Designing a minibinder against the UPF0342 protein Cdeb_01565

The binder covers a mostly helical surface of Cdeb_01565, a UPF0342 protein from Caldibacillus debilis. One part of this surface presents neighboring methionines, and another mixes polar, hydrophobic and charged side chains. The binder is a helical miniprotein of 85 residues. All structures and binding outcomes here are computed predictions, not experimental measurements.

Target sequence: MPEDMYEVASQLGKAIRESEEFAALKEKYDELLKDDIARKIFDDFRVLQMRLQEKQMMGQPVSDAELMDAQKLALQVQQNEKILSLIEAEQRMGTVMNEINEIFMKPLAELYKILE

Starting binder sequence: MSKELIMFKNALEISLDKAEKTDDEEEFKKIRNKALNILNAVRQKAEGDDGALLFKFFALMNAAKEREEFIKTAKKMIRKLEELS

Predicted complex (target, then binder):
Amino acid sequence: MPEDMYEVASQLGKAIRESEEFAALKEKYDELLKDDIARKIFDDFRVLQMRLQEKQMMGQPVSDAELMDAQKLALQVQQNEKILSLIEAEQRMGTVMNEINEIFMKPLAELYKILE
Amino acid sequence: MSKELIMFKNALEISLDKAEKTDDEEEFKKIRNKALNILNAVRQKAEGDDGALLFKFFALMNAAKEREEFIKTAKKMIRKLEELS
């Protein structure tokens, strides 16, 4: 019965919510939301970086003007401790999630490796 | 190829190029983590047969922890995606 797998996945979700990495991410996000200036810089940075990343993944050229805009926003980000702290918390949480993915996907990866 | 297959393939190519240009283990770990984040996001957008294929490819990439295995796996996935073109 697959209920065991779903029950364990639910317990994992609870462990993630209770983790130090999640608590830090939430704290930094809450702090950012209270600072309208930092929030706007972060939102602009995220939108532009996501757009440029999509262009790169689609093989589309990125103009010199777009690269200059990205550099300006990156400098503004580097000068803002609330944004830097949030980005660092996001990176920590992302690393943990990749490690968790490896653990539970391992049986499938091993099977797929044999069939490859 | 669908948009998601193209994006996945290009993300693999970018990550492969970066991985081949570094011998530093700590730099490789950063490259791998960033690559896995992108590959996971792209495969989640894919549906149907494409979604199933990219889930399999992501699971294999996620299992490739060492630089040499990561490079070999990325090259294999790129080659398989090219065969679908």
């Amino acid at each position: 019965m697959p209920e065991d797998m779903y029950e364990v996945a639910s317990q994992l979700g609870k462990a993630i919510r209770e983790s130090e990495e999640f608590a830090a991410l939430k704290e930094k996000y809450d702090e950012l939301l209270k600072d309208d200036i930092a929030r706007k810089i972060f939102d602009d940075f995220r939108v532009l970086q996501m757009r440029l990343q999509e262009k790169q993944m689609m093989g589309q050229p990125v103009s010199d003007a777009e690269l200059m805009d990205a550099q300006k926003l990156a400098l503004q980000v580097q000068q803002n401790e609330k944004i830097l702290s949030l980005i660092e918390a996001e990176q920590r949480m992302g690393t943990v999630m990749n490690e968790i993915n490896e653990i539970f996907m391992k049986p499938l990866a091993e099977l797929y490796k044999i069939l490859e | 190829m669908s948009k998601e297959l193209i994006m996945f393939k290009n993300a693999l190519e970018i990550s492969l190029d970066k991985a081949e240009k570094t011998d530093d283990e700590e730099e490789f770990k950063k490259i791998r983590n960033k690559a896995l984040n992108i590959l996971n996001a792209v495969r989640q957008k894919a549906e149907g047969d494409d979604g199933a294929l990219l889930f399999k490819f992501f699971a294999l990439m996620n299992a490739a922890k060492e630089r040499e295995e990561f490079i070999k796996t990325a090259k294999k996935m790129i080659r398989k995606l090219e065969e679908l073109s």

At the start, binder helix 1 lies against target M57 and M58, and helix 2 touches target Q53, M57 and N98. Helix 3 follows the target from N101 to K113, while helix 4 supplies salt bridges. Each trial mutates the template, meaning the best binder design so far.

Trial 1 changes A to Q at position 63, which is predicted to render the binder no more or less sticky. In helix 3, alanine only grazes target A109. Glutamine rests against target K106 and A109 and hydrogen-bonds to the E102 backbone, yet these contacts bring no evident gain, and the template stays.

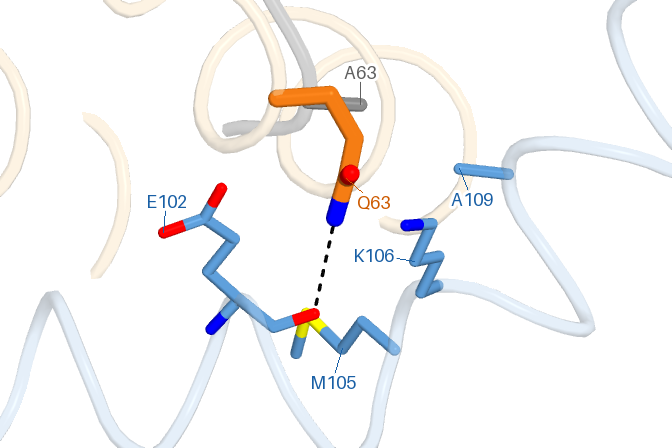
A to Q at position 63, with the old side chain gray, the new one orange, and target E102, M105, K106 and A109 blue. In every panel, a dashed line is a polar contact in that particular model; the text counts only contacts that most of the models share.

Under trial 2, N to Q at position 33 with K to H at position 56, predicted affinity moves downward. In the template, binder N33 makes a backbone hydrogen bond with target N98, and binder K56 lies against target Y112. The variant has no reliable modelled placement, so neither mutation can be singled out. Both are dropped.

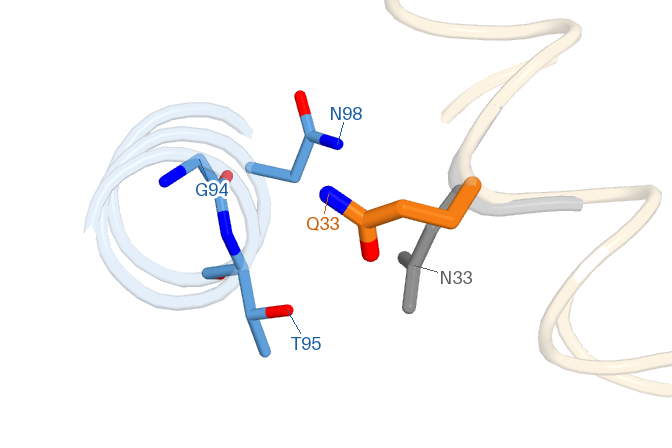
N to Q at position 33, near target G94, T95 and N98.

The trial 3 variant, I to M at position 38, looks like a far worse binder than the template in the prediction. The helix 2 isoleucine touches target Q53 and M57. Methionine is also hydrophobic, and without a dependable structure the contacts cannot explain the drop. The template is unchanged.

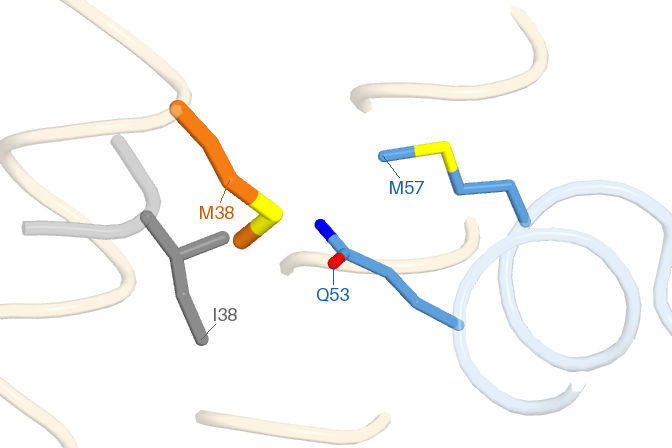
I to M at position 38, beside target Q53 and M57.

Should F to Y at position 55 and K to N at position 65 be made, as in trial 4, recognition of the target is expected to deteriorate. Binder F55 contacts target M105 and L108, and binder K65, in a loop, forms a salt bridge with target E102. Burying a hydroxyl or removing the charge could be costly, but the new arrangement is uncertain. Neither mutation is kept.

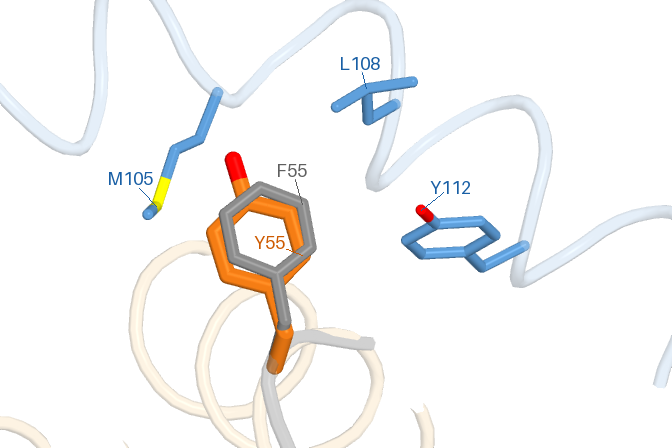
F to Y at position 55, with target M105, L108 and Y112.

Following trial 5, A to V at position 59, the complex shows improved predicted binding. This helix 3 alanine touches target M105 and Y112, and valine also reaches L108 and A109. Filling this hydrophobic patch apparently outweighs the contacts lost between binder K3 and target E54, binder F55 and target M105, and binder L60 and target A109. The variant becomes the template.

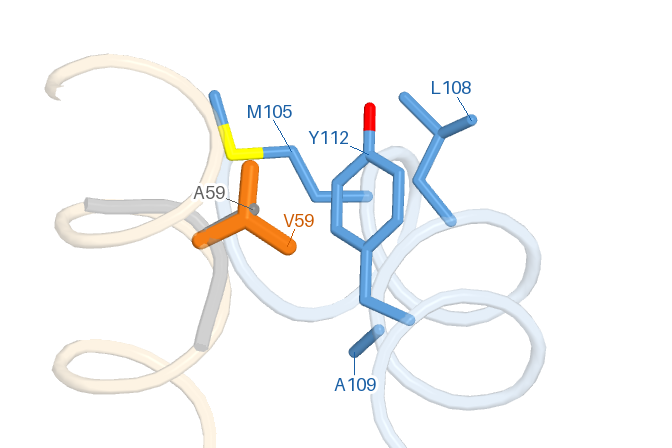
A to V at position 59, among target M105, L108, A109 and Y112.

Trial 6 repeats A to Q at position 63, now predicted to render the binder far less sticky. Alanine lightly brushes target A109 and K113, while the glutamine variant cannot be placed reliably and is set aside. Only position 59 differs from trial 1, suggesting that a mutation's effect depends on its neighbors.

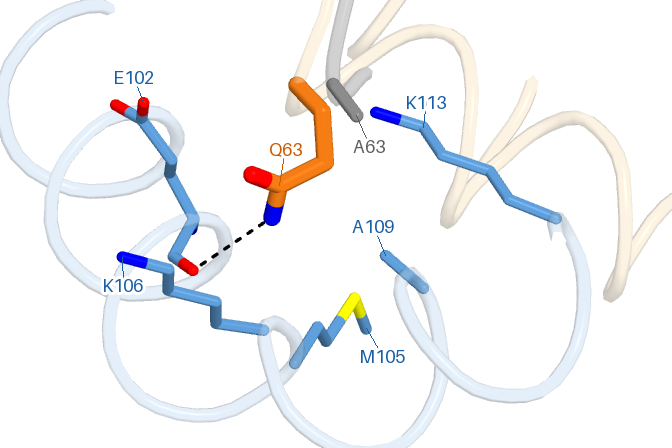
A to Q at position 63, with target E102, M105, K106, A109 and K113.

Under trial 7, I to P at position 6, computed affinity moves sharply downward. Binder I6 hardly reaches target M57, yet the variant has no convincing bound structure. Proline lacks a backbone amide hydrogen and probably disturbs helix 1. Isoleucine stays.

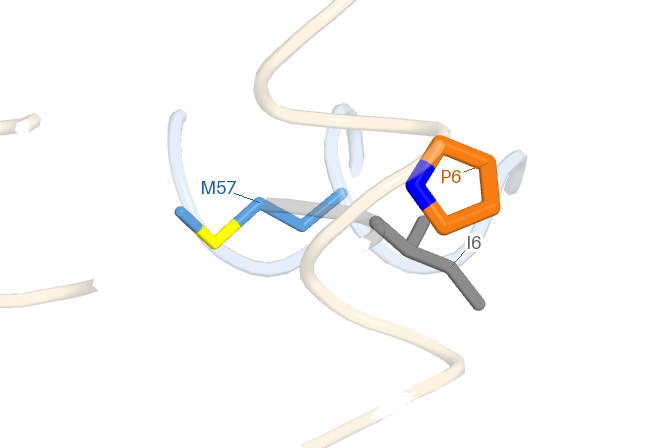
I to P at position 6, near target M57.

The trial 8 variant, N to Q at position 33, is predicted to bind neither better nor worse than the template. Asparagine hydrogen-bonds to target T95 and N98, whereas the longer glutamine bonds to T95 and the Q91 backbone. Binder K3 regains its salt bridge, but binder L36 leaves target N98. These changes may cancel, and the mutation is not kept.

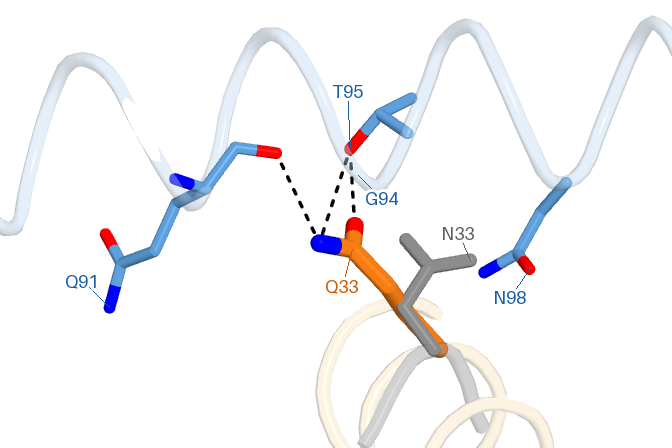
N to Q at position 33, with target Q91, G94, T95 and N98.

Should I to M at position 38 accompany N to T at position 62, as in trial 9, recognition is expected to improve. Binder I38 now touches only target Q53. Methionine adds target M57, which binder V42 also meets, while threonine preserves asparagine's contact with target E102. Closer enclosure of target M57 may help, but methionine alone fared badly on the trial 3 template, so the credit belongs to the pair. Both enter the template.

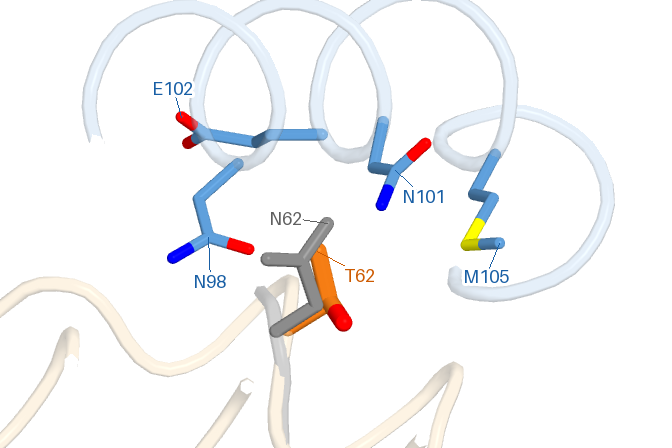
N to T at position 62, near target N98, N101, E102 and M105.

Following trial 10, I to M at position 6 with M to F at position 7, the complex shows severely impaired predicted binding. Binder I6 is peripheral, but binder M7 nestles against target M57 and M58. A rigid ring may fit poorly there, although no trustworthy structure emerges to separate the effects. The pair is discarded.

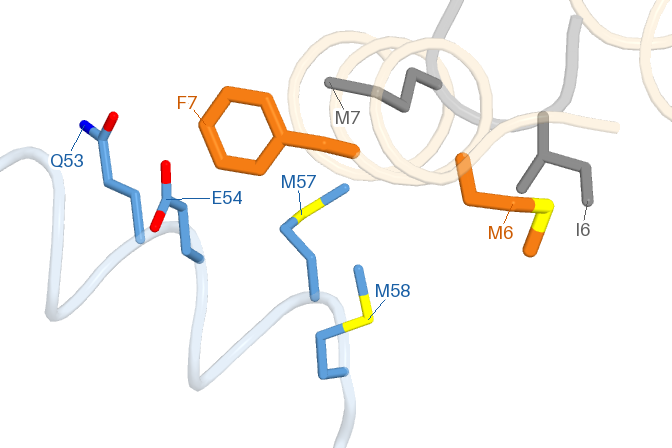
I to M at position 6 and M to F at position 7, with target Q53, E54, M57 and M58.

Trial 11, M to N at position 7 with L to E at position 60, is predicted to render the binder much less sticky. Binder M7 covers the target methionines, and binder L60 leans on target Y112 and K113. The new contacts are uncertain, but polar replacements plausibly sacrifice hydrophobic packing at either site. The template stands.

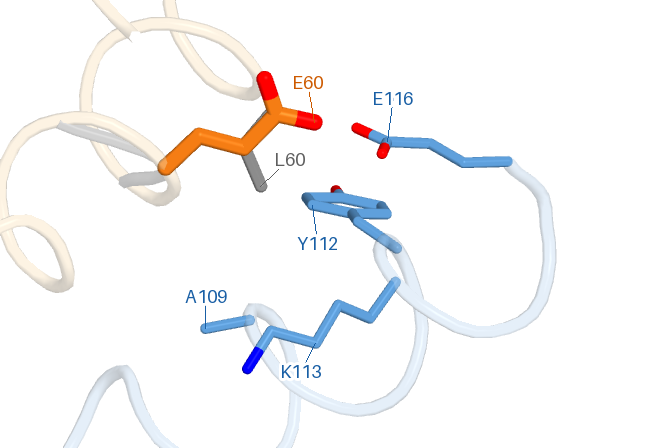
L to E at position 60, beside target A109, Y112, K113 and E116.

Under trial 12, V to Y at position 59, predicted affinity falls steeply. Valine sits among target M105, L108, A109 and Y112, while the tyrosine variant finds no clear placement. The space seems to suit something larger than alanine but smaller than tyrosine. Valine remains.

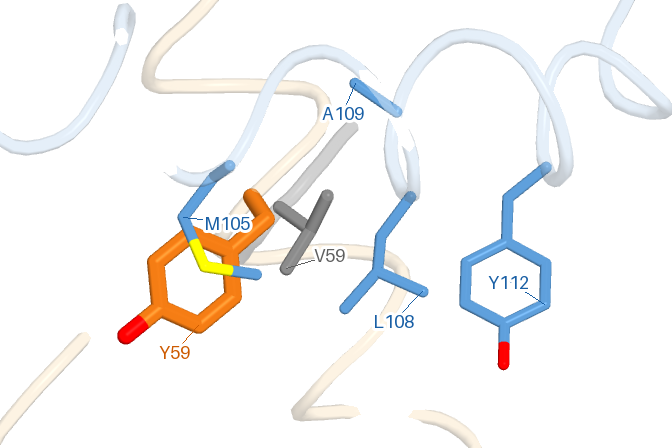
V to Y at position 59, among target M105, L108, A109 and Y112.

The trial 13 variant, F to Y at position 58, is modelled as a far worse binder than the template. Binder F58 presses against target M105. The added hydroxyl may be buried without a partner, though the variant's structure is too uncertain to tell. Phenylalanine is retained.

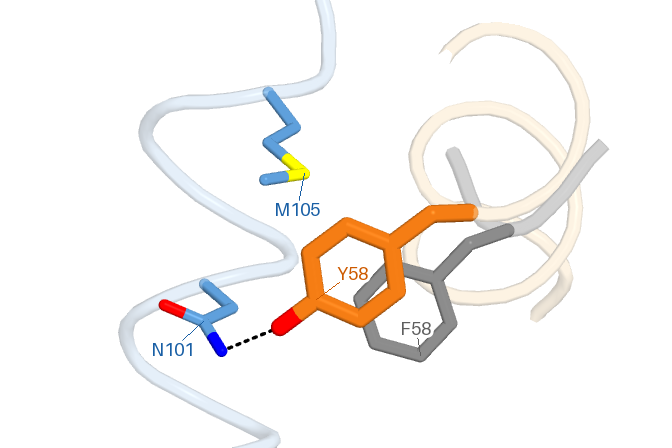
F to Y at position 58, near target N101 and M105.

Should L to A at position 60 be made, as in trial 14, predicted recognition deteriorates. Leucine reaches target Y112 and K113, whereas alanine holds no lasting contact, and the salt bridge from binder E69 to target K113 also disappears. Hydrophobic reach appears to matter here, and leucine stays.

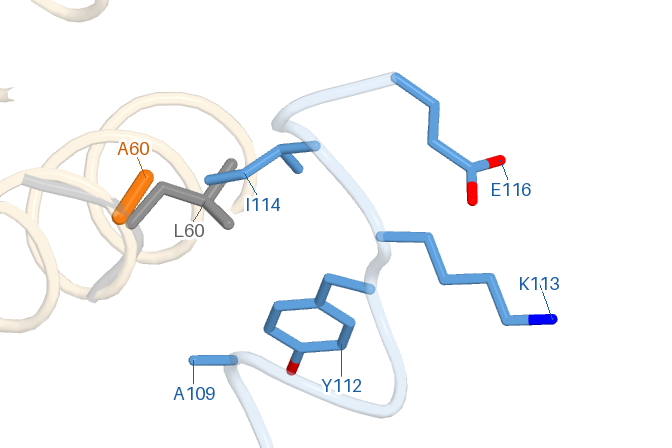
L to A at position 60, with target A109, Y112, K113, I114 and E116.

Following trial 15, M to R at position 77, the complex shows improved computed binding. In helix 4, methionine has no stable contact with the target. The long, positive arginine forms a salt bridge with target E116, against which binder K80 now also rests. Charge pairing probably explains the gain, and arginine joins the template.

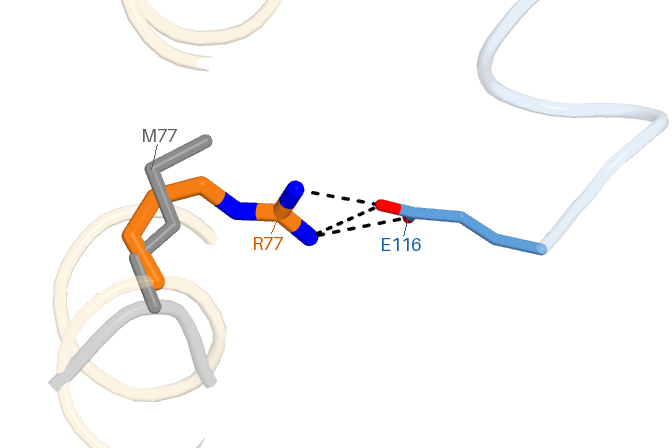
M to R at position 77, near target E116.

Trial 16, I to Y at position 6 with K to L at position 56, renders the modelled binder far less sticky. Tyrosine meets target M58, where isoleucine only skimmed M57, and leucine keeps lysine's contact with target Y112. Binder K65 gains a salt bridge to target E102, while binder K80 stops resting on target E116. These contacts do not explain so large a loss, though removing positive charge near that glutamate may contribute. Neither mutation is kept.

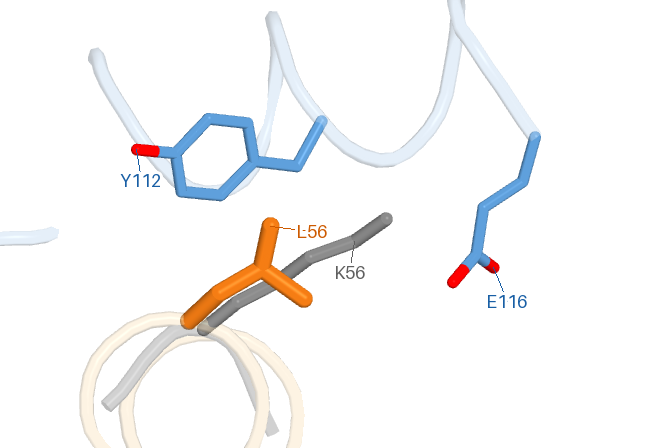
K to L at position 56, beside target Y112 and E116.

Under trial 17, E to Q at position 69, predicted affinity does not move appreciably. The helix 4 glutamate pairs with target K113, while glutamine makes no persistent contact. This salt bridge seems to contribute little, perhaps because water competes for both charges. The template keeps glutamate.

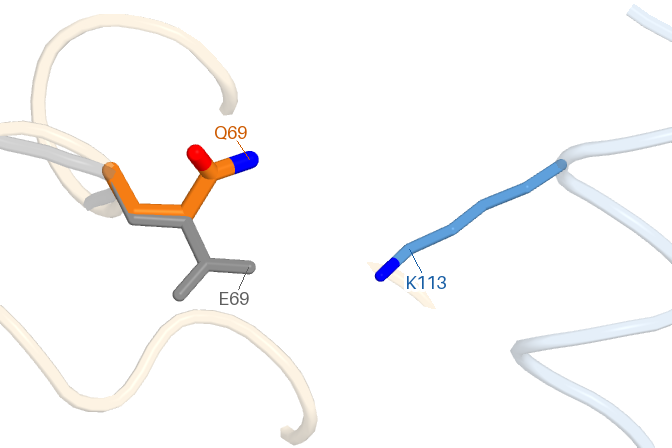
E to Q at position 69, near target K113.

The trial 18 variant, again A to Q at position 63, looks like a better binder than the template in the prediction. Alanine only skims target E102, A109 and K113. Glutamine hydrogen-bonds to the target E102 backbone and lies against K106 and A109. Binder L60 regains target A109, while binder K80 loses its packing against target E116. Glutamine's contacts match those of trial 1, so the benefit presumably depends on the intervening mutations. It is kept.

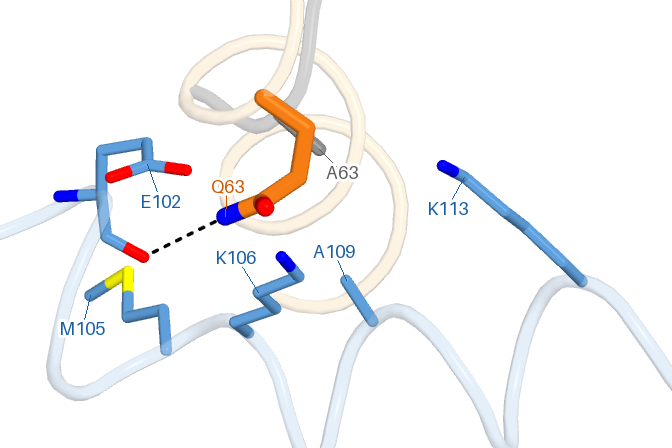
A to Q at position 63, beside target E102, M105, K106, A109 and K113.

This variant is the best overall and is predicted to bind far better than the starting design. It carries I to M at position 38, A to V at position 59, N to T at position 62, A to Q at position 63 and M to R at position 77.

Final binder sequence: MSKELIMFKNALEISLDKAEKTDDEEEFKKIRNKALNMLNAVRQKAEGDDGALLFKFFVLMTQAKEREEFIKTAKKRIRKLEELS

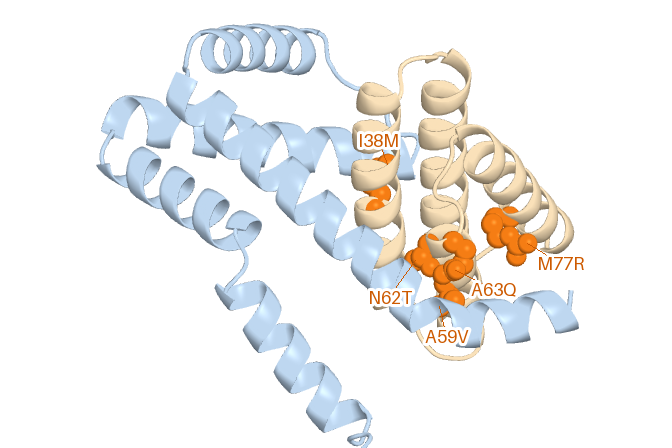
The final complex, with the target pale blue, the binder pale orange and side chains that differ from the start as orange spheres.

The predictions favor a hydrophobic helix 3 face against target M105, L108, A109 and Y112, with compact valine at binder position 59, leucine at 60 and phenylalanine at 58, alongside binder F55. Around target M57, the favored design places nonpolar binder residues M7, A11, I14, M38 and V42, with methionine at 38 supported only together with threonine at 62. Binder N10 and N33 supply hydrogen bonds, as does Q63, which helps only in the last setting tried. Near target E116, the predictions favor positive charge, provided by binder R77 beside K56 and K76.

They argue against proline at binder position 6, tyrosine at 58 or 59, and shortening leucine to alanine at 60. Replacing binder M7 or K56 also looks risky, although that evidence comes only from paired mutations.